Target, a 2Fe-2S ferredoxin-type domain-containing protein from Protostomia: MERVVHTMPQDPKSEDEVVWITYVLRDGTKKKIRGKVGDNVMYLAHRYDIELEGACEASLACSTCHVYVDDAFANKLDEPKEEEEDMLDQAPALRPNSRLGCQIILRKDLDGMTVTLPQMTRNFYVDGHKPQPH

Starting nanobody, numbered sequentially along the chain: EVKLVESGGGLVQPGGSLRLSCAASGSNANSFQAGWYRQTPGKQRDLVADIIDTGKAFYGDSVKGRFTISRDNTKNTVYLQMNSLKPEDTAVYYCYGVGGDLNQYWGQGTQVTVSS

Predicted complex (target, then binder):
């Protein structure tokens, strides 16, 4: 199965590239941060020391970057590919607005989006499956 | 409600230094993320520097190595140390912050002019 390799987040160069996103953490804390068009939601969280997991490094071999996307923005996202849907099926507490954060790429029309970290995650490895750095 | 007040702007010669301050007051004055933008007439605001509550800092490419952002959380104040100033750094500098209520707050700006 193909893994999507994403560009690591970089600082926006001007206000017209800025996309604000809010992460709701497991304890209910909300952290609103400045992202950029083209940023991957999982790696942006890592850049700003937000505790969103990503055990398989965006390889679609785990569901630890699972987030809930607020309803106002969920229908703006591209439909998840079959590989993402298959991996989401492994996630605990799945909801209709569930996505893998590593598959959400910020666009200007997503400015103001909120994603919520689930209360629990599981790092399922199928027997013999090893998510390895590339 | 959060109120941001910038200070420290002024006129300086090329190669000089200035230190800007941005003091936040009011309820919810603590912020996860705060920083500085600058704007010249007729242009969009440019990101200058950004800092999160842990002290991790981020910089626009044109100021890396010359500017340093820092914060004092006990005073709810963010600082921008500007060294090796160039004429192209001339702008109105605005601080911003995200309050505990998740609203974005902006100061009214302080003029920095770098000229002989």

All structures and binding effects here are predicted by computation, and none has been measured.

## Round 1: positions 33 and 58

Q: How would you describe the impact on binding of aspartate in place of the binder's Gln33 and asparagine in place of its Phe58?

A: Strongly negative, the prediction says. In the starting design, Gln33 in CDR1 hydrogen-bonds to the backbone of the target's Arg34, while Phe58 in CDR2 rests against the target's Arg47 and Tyr48. The variant has no reliable modelled pose. Both replacements are smaller and polar, so they may fail to reach those partners, but either could be responsible. The starting design remains the current lead.

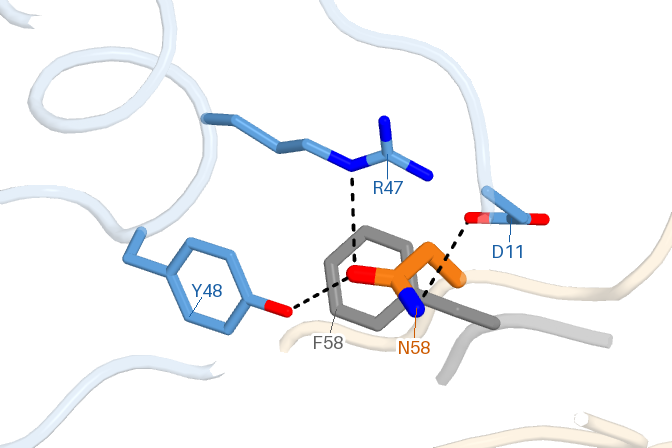
Asparagine in place of Phe58 near the target's Asp11, Arg47 and Tyr48, with the old side chain gray, the new one orange and target residues blue. The close-ups each come from a single predicted structure, whose polar contacts are dashed; the discussion ignores those that don't recur across predictions.

## Round 2: position 32

Q: What does aspartate in place of the binder's Phe32 do to the interaction with the target?

A: Nothing notable; the interaction is predicted to hold. This CDR1 phenylalanine lies against the target's Lys31, Ile33 and Tyr48. Aspartate gives up that packing and forms a salt bridge with Lys31, which plausibly offsets the loss. The edit is not kept.

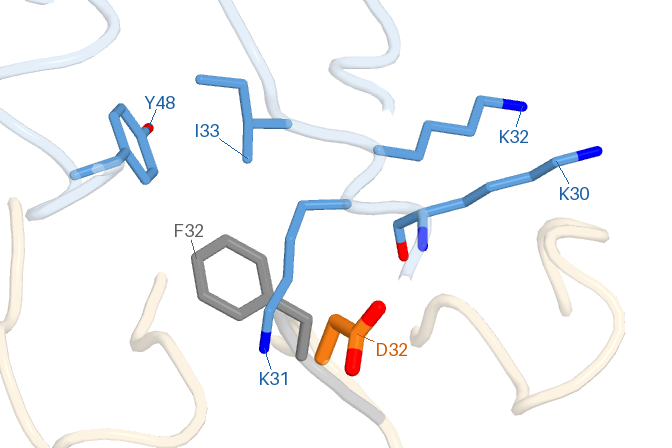
Aspartate in place of Phe32, with the target's Lys31, Ile33 and Tyr48.

## Round 3: position 59

Q: Is the effect on affinity of methionine in place of the binder's Tyr59 positive, negative, or null?

A: About null, as modelled. Tyr59 in CDR2 only grazes the target's Asp11, and methionine does the same, so there seems to be little direct contact to gain or lose. Tyr59 stays.

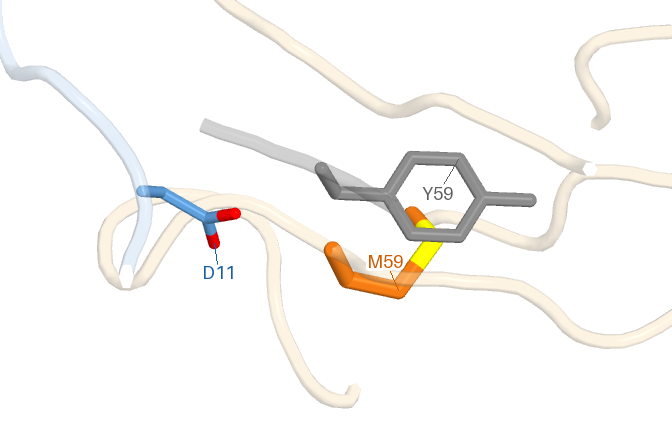
Methionine in place of Tyr59, with the target's Asp11.

## Round 4: positions 52 and 59

Q: So if I introduce leucine in place of the binder's Ile52 and asparagine in place of its Tyr59, does binding go down?

A: Yes, predicted binding drops sharply. Ile52 in CDR2 sits against the target's Tyr48, while Tyr59 is peripheral. The variant cannot be placed on the target with confidence. Leucine branches differently from isoleucine and may fit Tyr48 poorly, though asparagine could also unsettle CDR2. Neither edit is kept.

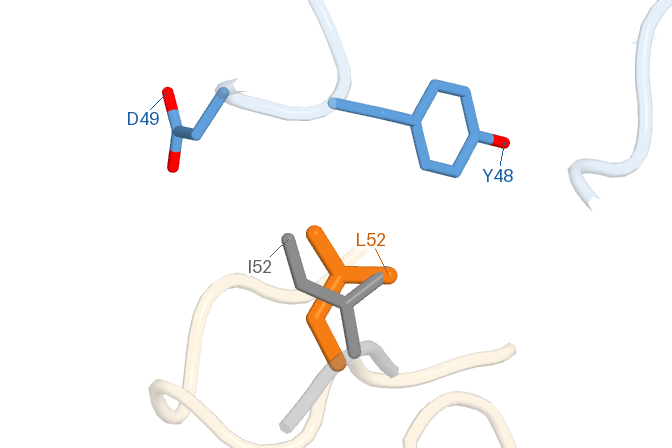
Leucine in place of Ile52, with the target's Tyr48 and Asp49.

## Round 5: positions 33 and 98

Q: Do leucine in place of the binder's Gln33 and phenylalanine in place of its Val98 reduce affinity for the target?

A: No, predicted affinity increases greatly. Leu33 trades the hydrogen bond to the target's Arg34 backbone for packing against the target's Ile33 and Tyr48. In CDR3, Phe98 meets the same target residues as valine, Trp20 and Lys32, with a broader side chain. Elsewhere, the binder's framework Tyr37 gains a hydrogen bond to the target's Glu15, while the binder's Gln104 loses its hydrogen bond and packing with Trp20.

Better burial of nonpolar surface is a likely explanation, although the credit cannot be divided between the edits. Both are carried forward in the new current lead.

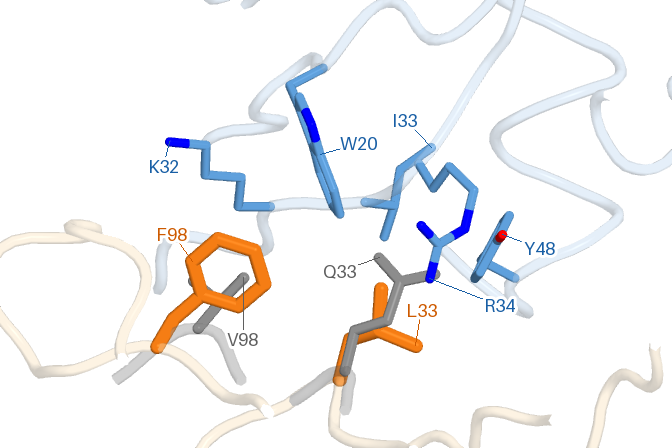
Leucine in place of Gln33 and phenylalanine in place of Val98, with the target's Trp20, Lys32, Ile33, Arg34 and Tyr48.

## Round 6: position 32

Q: How would you describe the impact on binding of methionine in place of the binder's Phe32?

A: Very negative, by the prediction. The ring's packing against the target's Lys31, Ile33 and Tyr48 gives way to an uncertain pose. Flexible methionine may supply neither phenylalanine's flat surface nor the salt bridge that aspartate made in the earlier design. Phe32 stays.

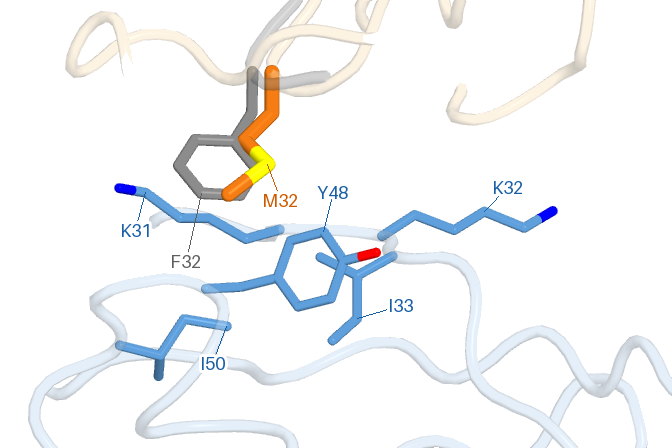
Methionine in place of Phe32, with the target's Lys31, Ile33, Tyr48 and Ile50.

## Round 7: position 32

Q: What does tryptophan in place of the binder's Phe32 do to the interaction with the target?

A: It loosens the predicted interaction. Tryptophan keeps phenylalanine's target partners and also reaches Ile50, while the binder's framework Arg45 gains a salt bridge with the target's Glu15. These added contacts do not explain the decline, though the larger ring may fit less comfortably. The current lead is unchanged.

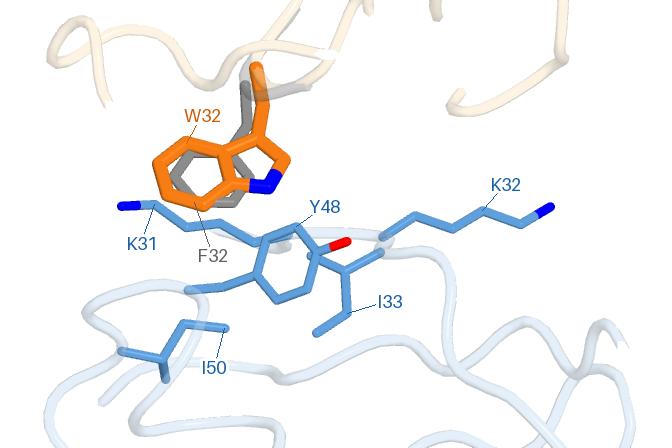
Tryptophan in place of Phe32, with the target's Lys31, Ile33, Tyr48 and Ile50.

## Round 8: positions 59 and 102

Q: Is the effect on affinity of tryptophan in place of the binder's Tyr59 and arginine in place of its Leu102 positive, negative, or null?

A: Negative, and the predicted loss is large. Leu102 in CDR3 lies along the target's Lys30 and Lys32, and its backbone hydrogen-bonds to Lys32. No dependable pose emerges for the variant. Arginine would bring positive charge close to those lysines and may be repelled, but bulky tryptophan at the peripheral position 59 could also contribute. Both edits are dropped.

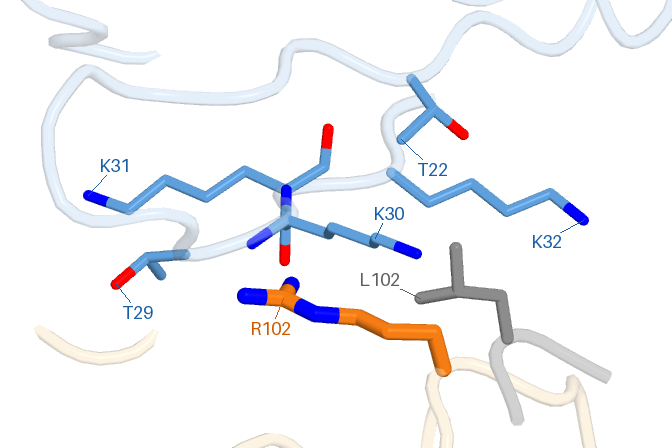
Arginine in place of Leu102, overlaid on the current lead's pose, with the target's Thr22, Lys30 and Lys32.

## Round 9: position 33

Q: So if I introduce tyrosine in place of the binder's Leu33, does binding go down?

A: Yes, it is expected to fall steeply. Tyrosine keeps contact with the target's Tyr48, reaches its Trp20 and hydrogen-bonds to its Arg34, but loses leucine's packing on the target's Ile33. The binder's Asp50 also gains a hydrogen bond to Tyr48. The result suggests that a compact nonpolar fit matters more here than added hydrogen bonds. Leu33 stays.

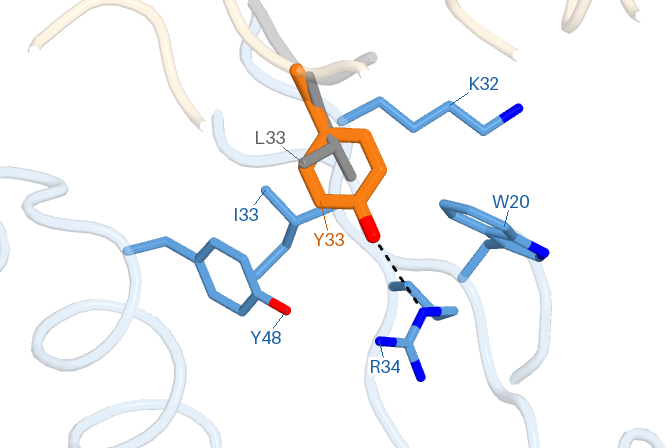
Tyrosine in place of Leu33, with the target's Trp20, Ile33, Arg34 and Tyr48.

## Round 10: positions 32 and 96

Q: Do valine in place of the binder's Phe32 and phenylalanine in place of its Tyr96 reduce affinity for the target?

A: Yes, modelled affinity decreases greatly. Tyr96 in CDR3 hydrogen-bonds to the target's Arg34, and phenylalanine lacks the hydroxyl for that bond. Valine may be too short to span Phe32's patch, and has no charge to compensate. With the pose unresolved and the edits made together, the cause remains open. Neither is adopted.

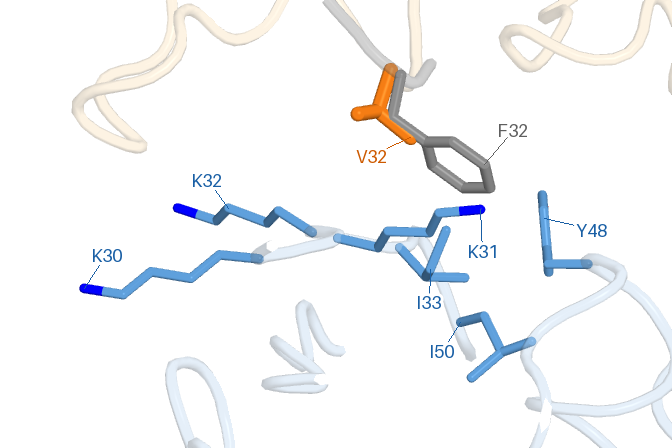
Valine in place of Phe32, with the target's Lys31, Ile33 and Tyr48.

## Round 11: positions 98 and 102

Q: How would you describe the impact on binding of valine in place of the binder's Phe98 and tyrosine in place of its Leu102?

A: Strongly negative, according to the prediction. In the current lead these residues cover the target's Trp20, Lys30 and Lys32; the variant finds no convincing pose. Valine was accommodated in the starting design, which casts some suspicion on the bulky tyrosine, but this also undoes half of the round 5 pair. Phe98 and Leu102 remain.

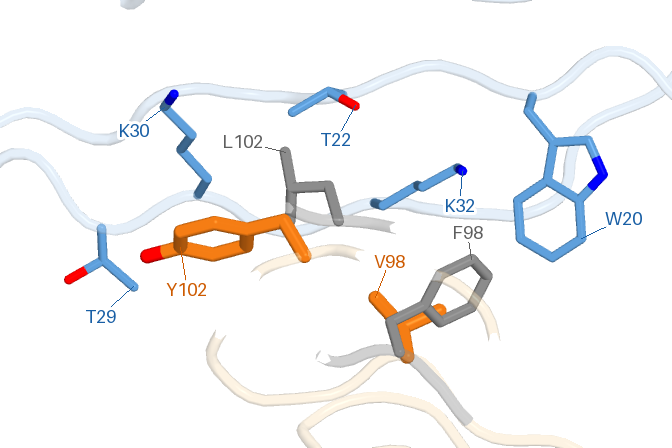
Valine in place of Phe98 and tyrosine in place of Leu102, with the target's Trp20, Lys30 and Lys32.

## Round 12: positions 96 and 102

Q: What do glutamine in place of the binder's Tyr96 and glutamate in place of its Leu102 do to the interaction with the target?

A: They weaken it, as computed. Gln96 loses the hydrogen bond to the target's Arg34 and only brushes its Trp20. Glu102 still touches the target's Lys30, but forms no salt bridge and loses both the packing and the backbone hydrogen bond with Lys32. The binder's Tyr37 also lets go of the target's Glu15, while its Phe32 picks up the target's Ile50.

Opposite charge alone apparently does not secure a grip on these lysines, although either edit could drive the decline. Both are discarded.

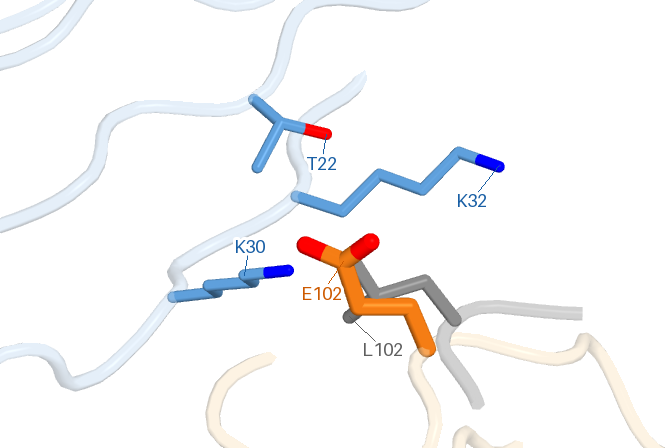
Glutamate in place of Leu102, with the target's Thr22, Lys30 and Lys32.

## Round 13: positions 58 and 98

Q: Is the effect on affinity of tryptophan in place of both the binder's Phe58 and its Phe98 positive, negative, or null?

A: Heavily negative, in the model. Phe58 leans on the target's Arg47 and Tyr48, and Phe98 on its Trp20 and Lys32. The variant's placement is too uncertain to read contacts from, but the larger rings may crowd one or both sites. The phenylalanines stay.

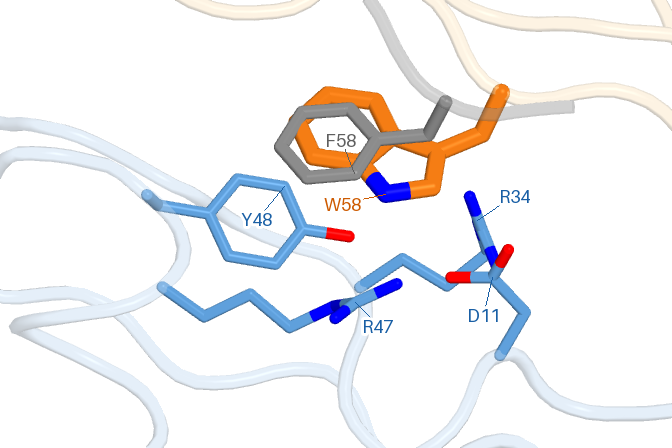
Tryptophan in place of Phe58, with the target's Arg34, Arg47 and Tyr48.

## Round 14: position 104

Q: So if I introduce arginine in place of the binder's Gln104, does binding go down?

A: No, predicted binding goes up. In the current lead, Gln104 in CDR3 scarcely reaches the target's Trp20. Arginine packs against it, and the binder's Tyr96 now does too, although the binder's Gln44 loses a hydrogen bond to the target's Asp16. Arginine's long chain and flat, positive tip suit an aromatic ring, so fuller coverage of Trp20 may explain the gain. The variant becomes the current lead.

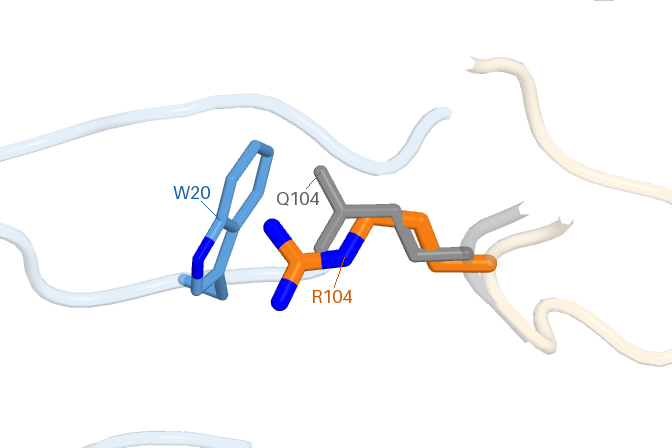
Arginine in place of Gln104, with the target's Trp20.

## Round 15: positions 58 and 96

Q: Do histidine in place of the binder's Phe58 and phenylalanine in place of its Tyr96 reduce affinity for the target?

A: Yes, computed affinity decreases. His58 keeps contact with the target's Arg47 and Tyr48, but Phe96 largely slips off its Trp20. The binder's Asp50 loses its salt bridge with the target's Arg34, and its Phe32 leaves Tyr48. New hydrogen bonds join the binder's Tyr37, Gln44 and Asp50 to the target's Arg34, Asp16 and Tyr48, respectively. These apparently fail to repay the losses, which cannot be assigned to one edit. Neither is kept.

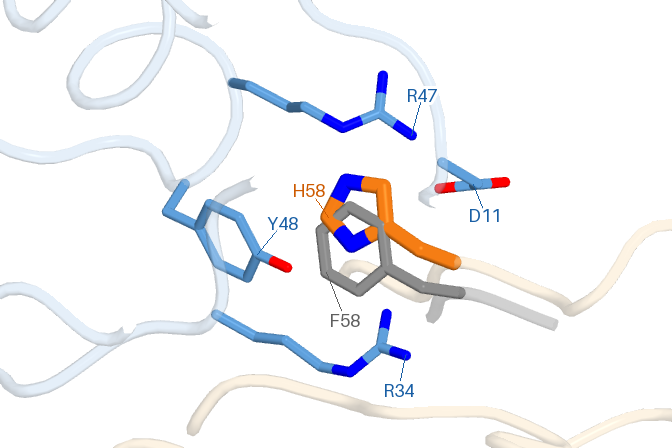
Histidine in place of Phe58, with the target's Arg34, Arg47 and Tyr48.

## What the target wants

The best design overall comes from round 14 and carries Leu33, Phe98 and Arg104: EVKLVESGGGLVQPGGSLRLSCAASGSNANSFLAGWYRQTPGKQRDLVADIIDTGKAFYGDSVKGRFTISRDNTKNTVYLQMNSLKPEDTAVYYCYGFGGDLNRYWGQGTQVTVSS

It is predicted to bind far better than the start, with moderate confidence in the modelled interface.

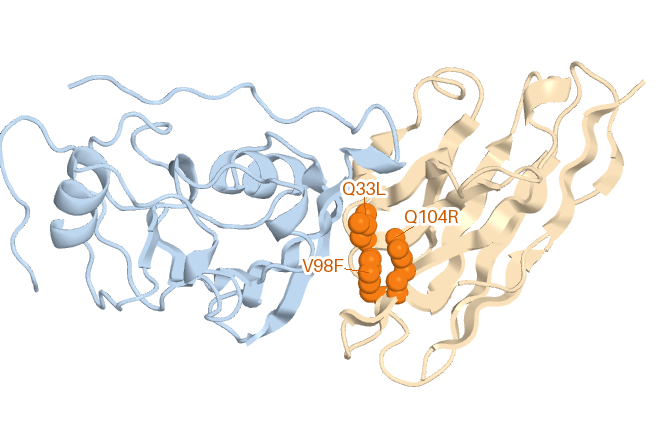
The final complex, with the target pale blue, the binder pale orange and side chains that differ from the start as orange spheres.

The predictions favor close packing over two target patches. Around the target's Ile33 and Tyr48, they favor compact, nonpolar leucine at binder position 33, flanked by Phe32, Ile52 and Phe58. Aspartate at 32 is tolerated in the starting design, where it pairs with the target's Lys31. Along the target's Trp20, Lys30 and Lys32, they favor the rings of the binder's Tyr96 and Phe98, nonpolar Leu102 with its backbone hydrogen bond, and long, positive Arg104.

Salt bridges from the binder's Asp50, Lys56 and Asp61 to the target's Arg34, Asp49 and Lys13, respectively, complete the interface, along with Tyr37's hydrogen bond to the target's Glu15. None of these binder residues is edited, so their importance is inferred from structure alone.

The predictions disfavor methionine or tryptophan at binder position 32 and tyrosine at 33. Replacing Ile52, Phe58, Tyr96, Phe98 or Leu102 also looks risky, though that evidence comes only from paired edits. Extra bulk or extra hydrogen bonds do not by themselves improve predicted binding to this target.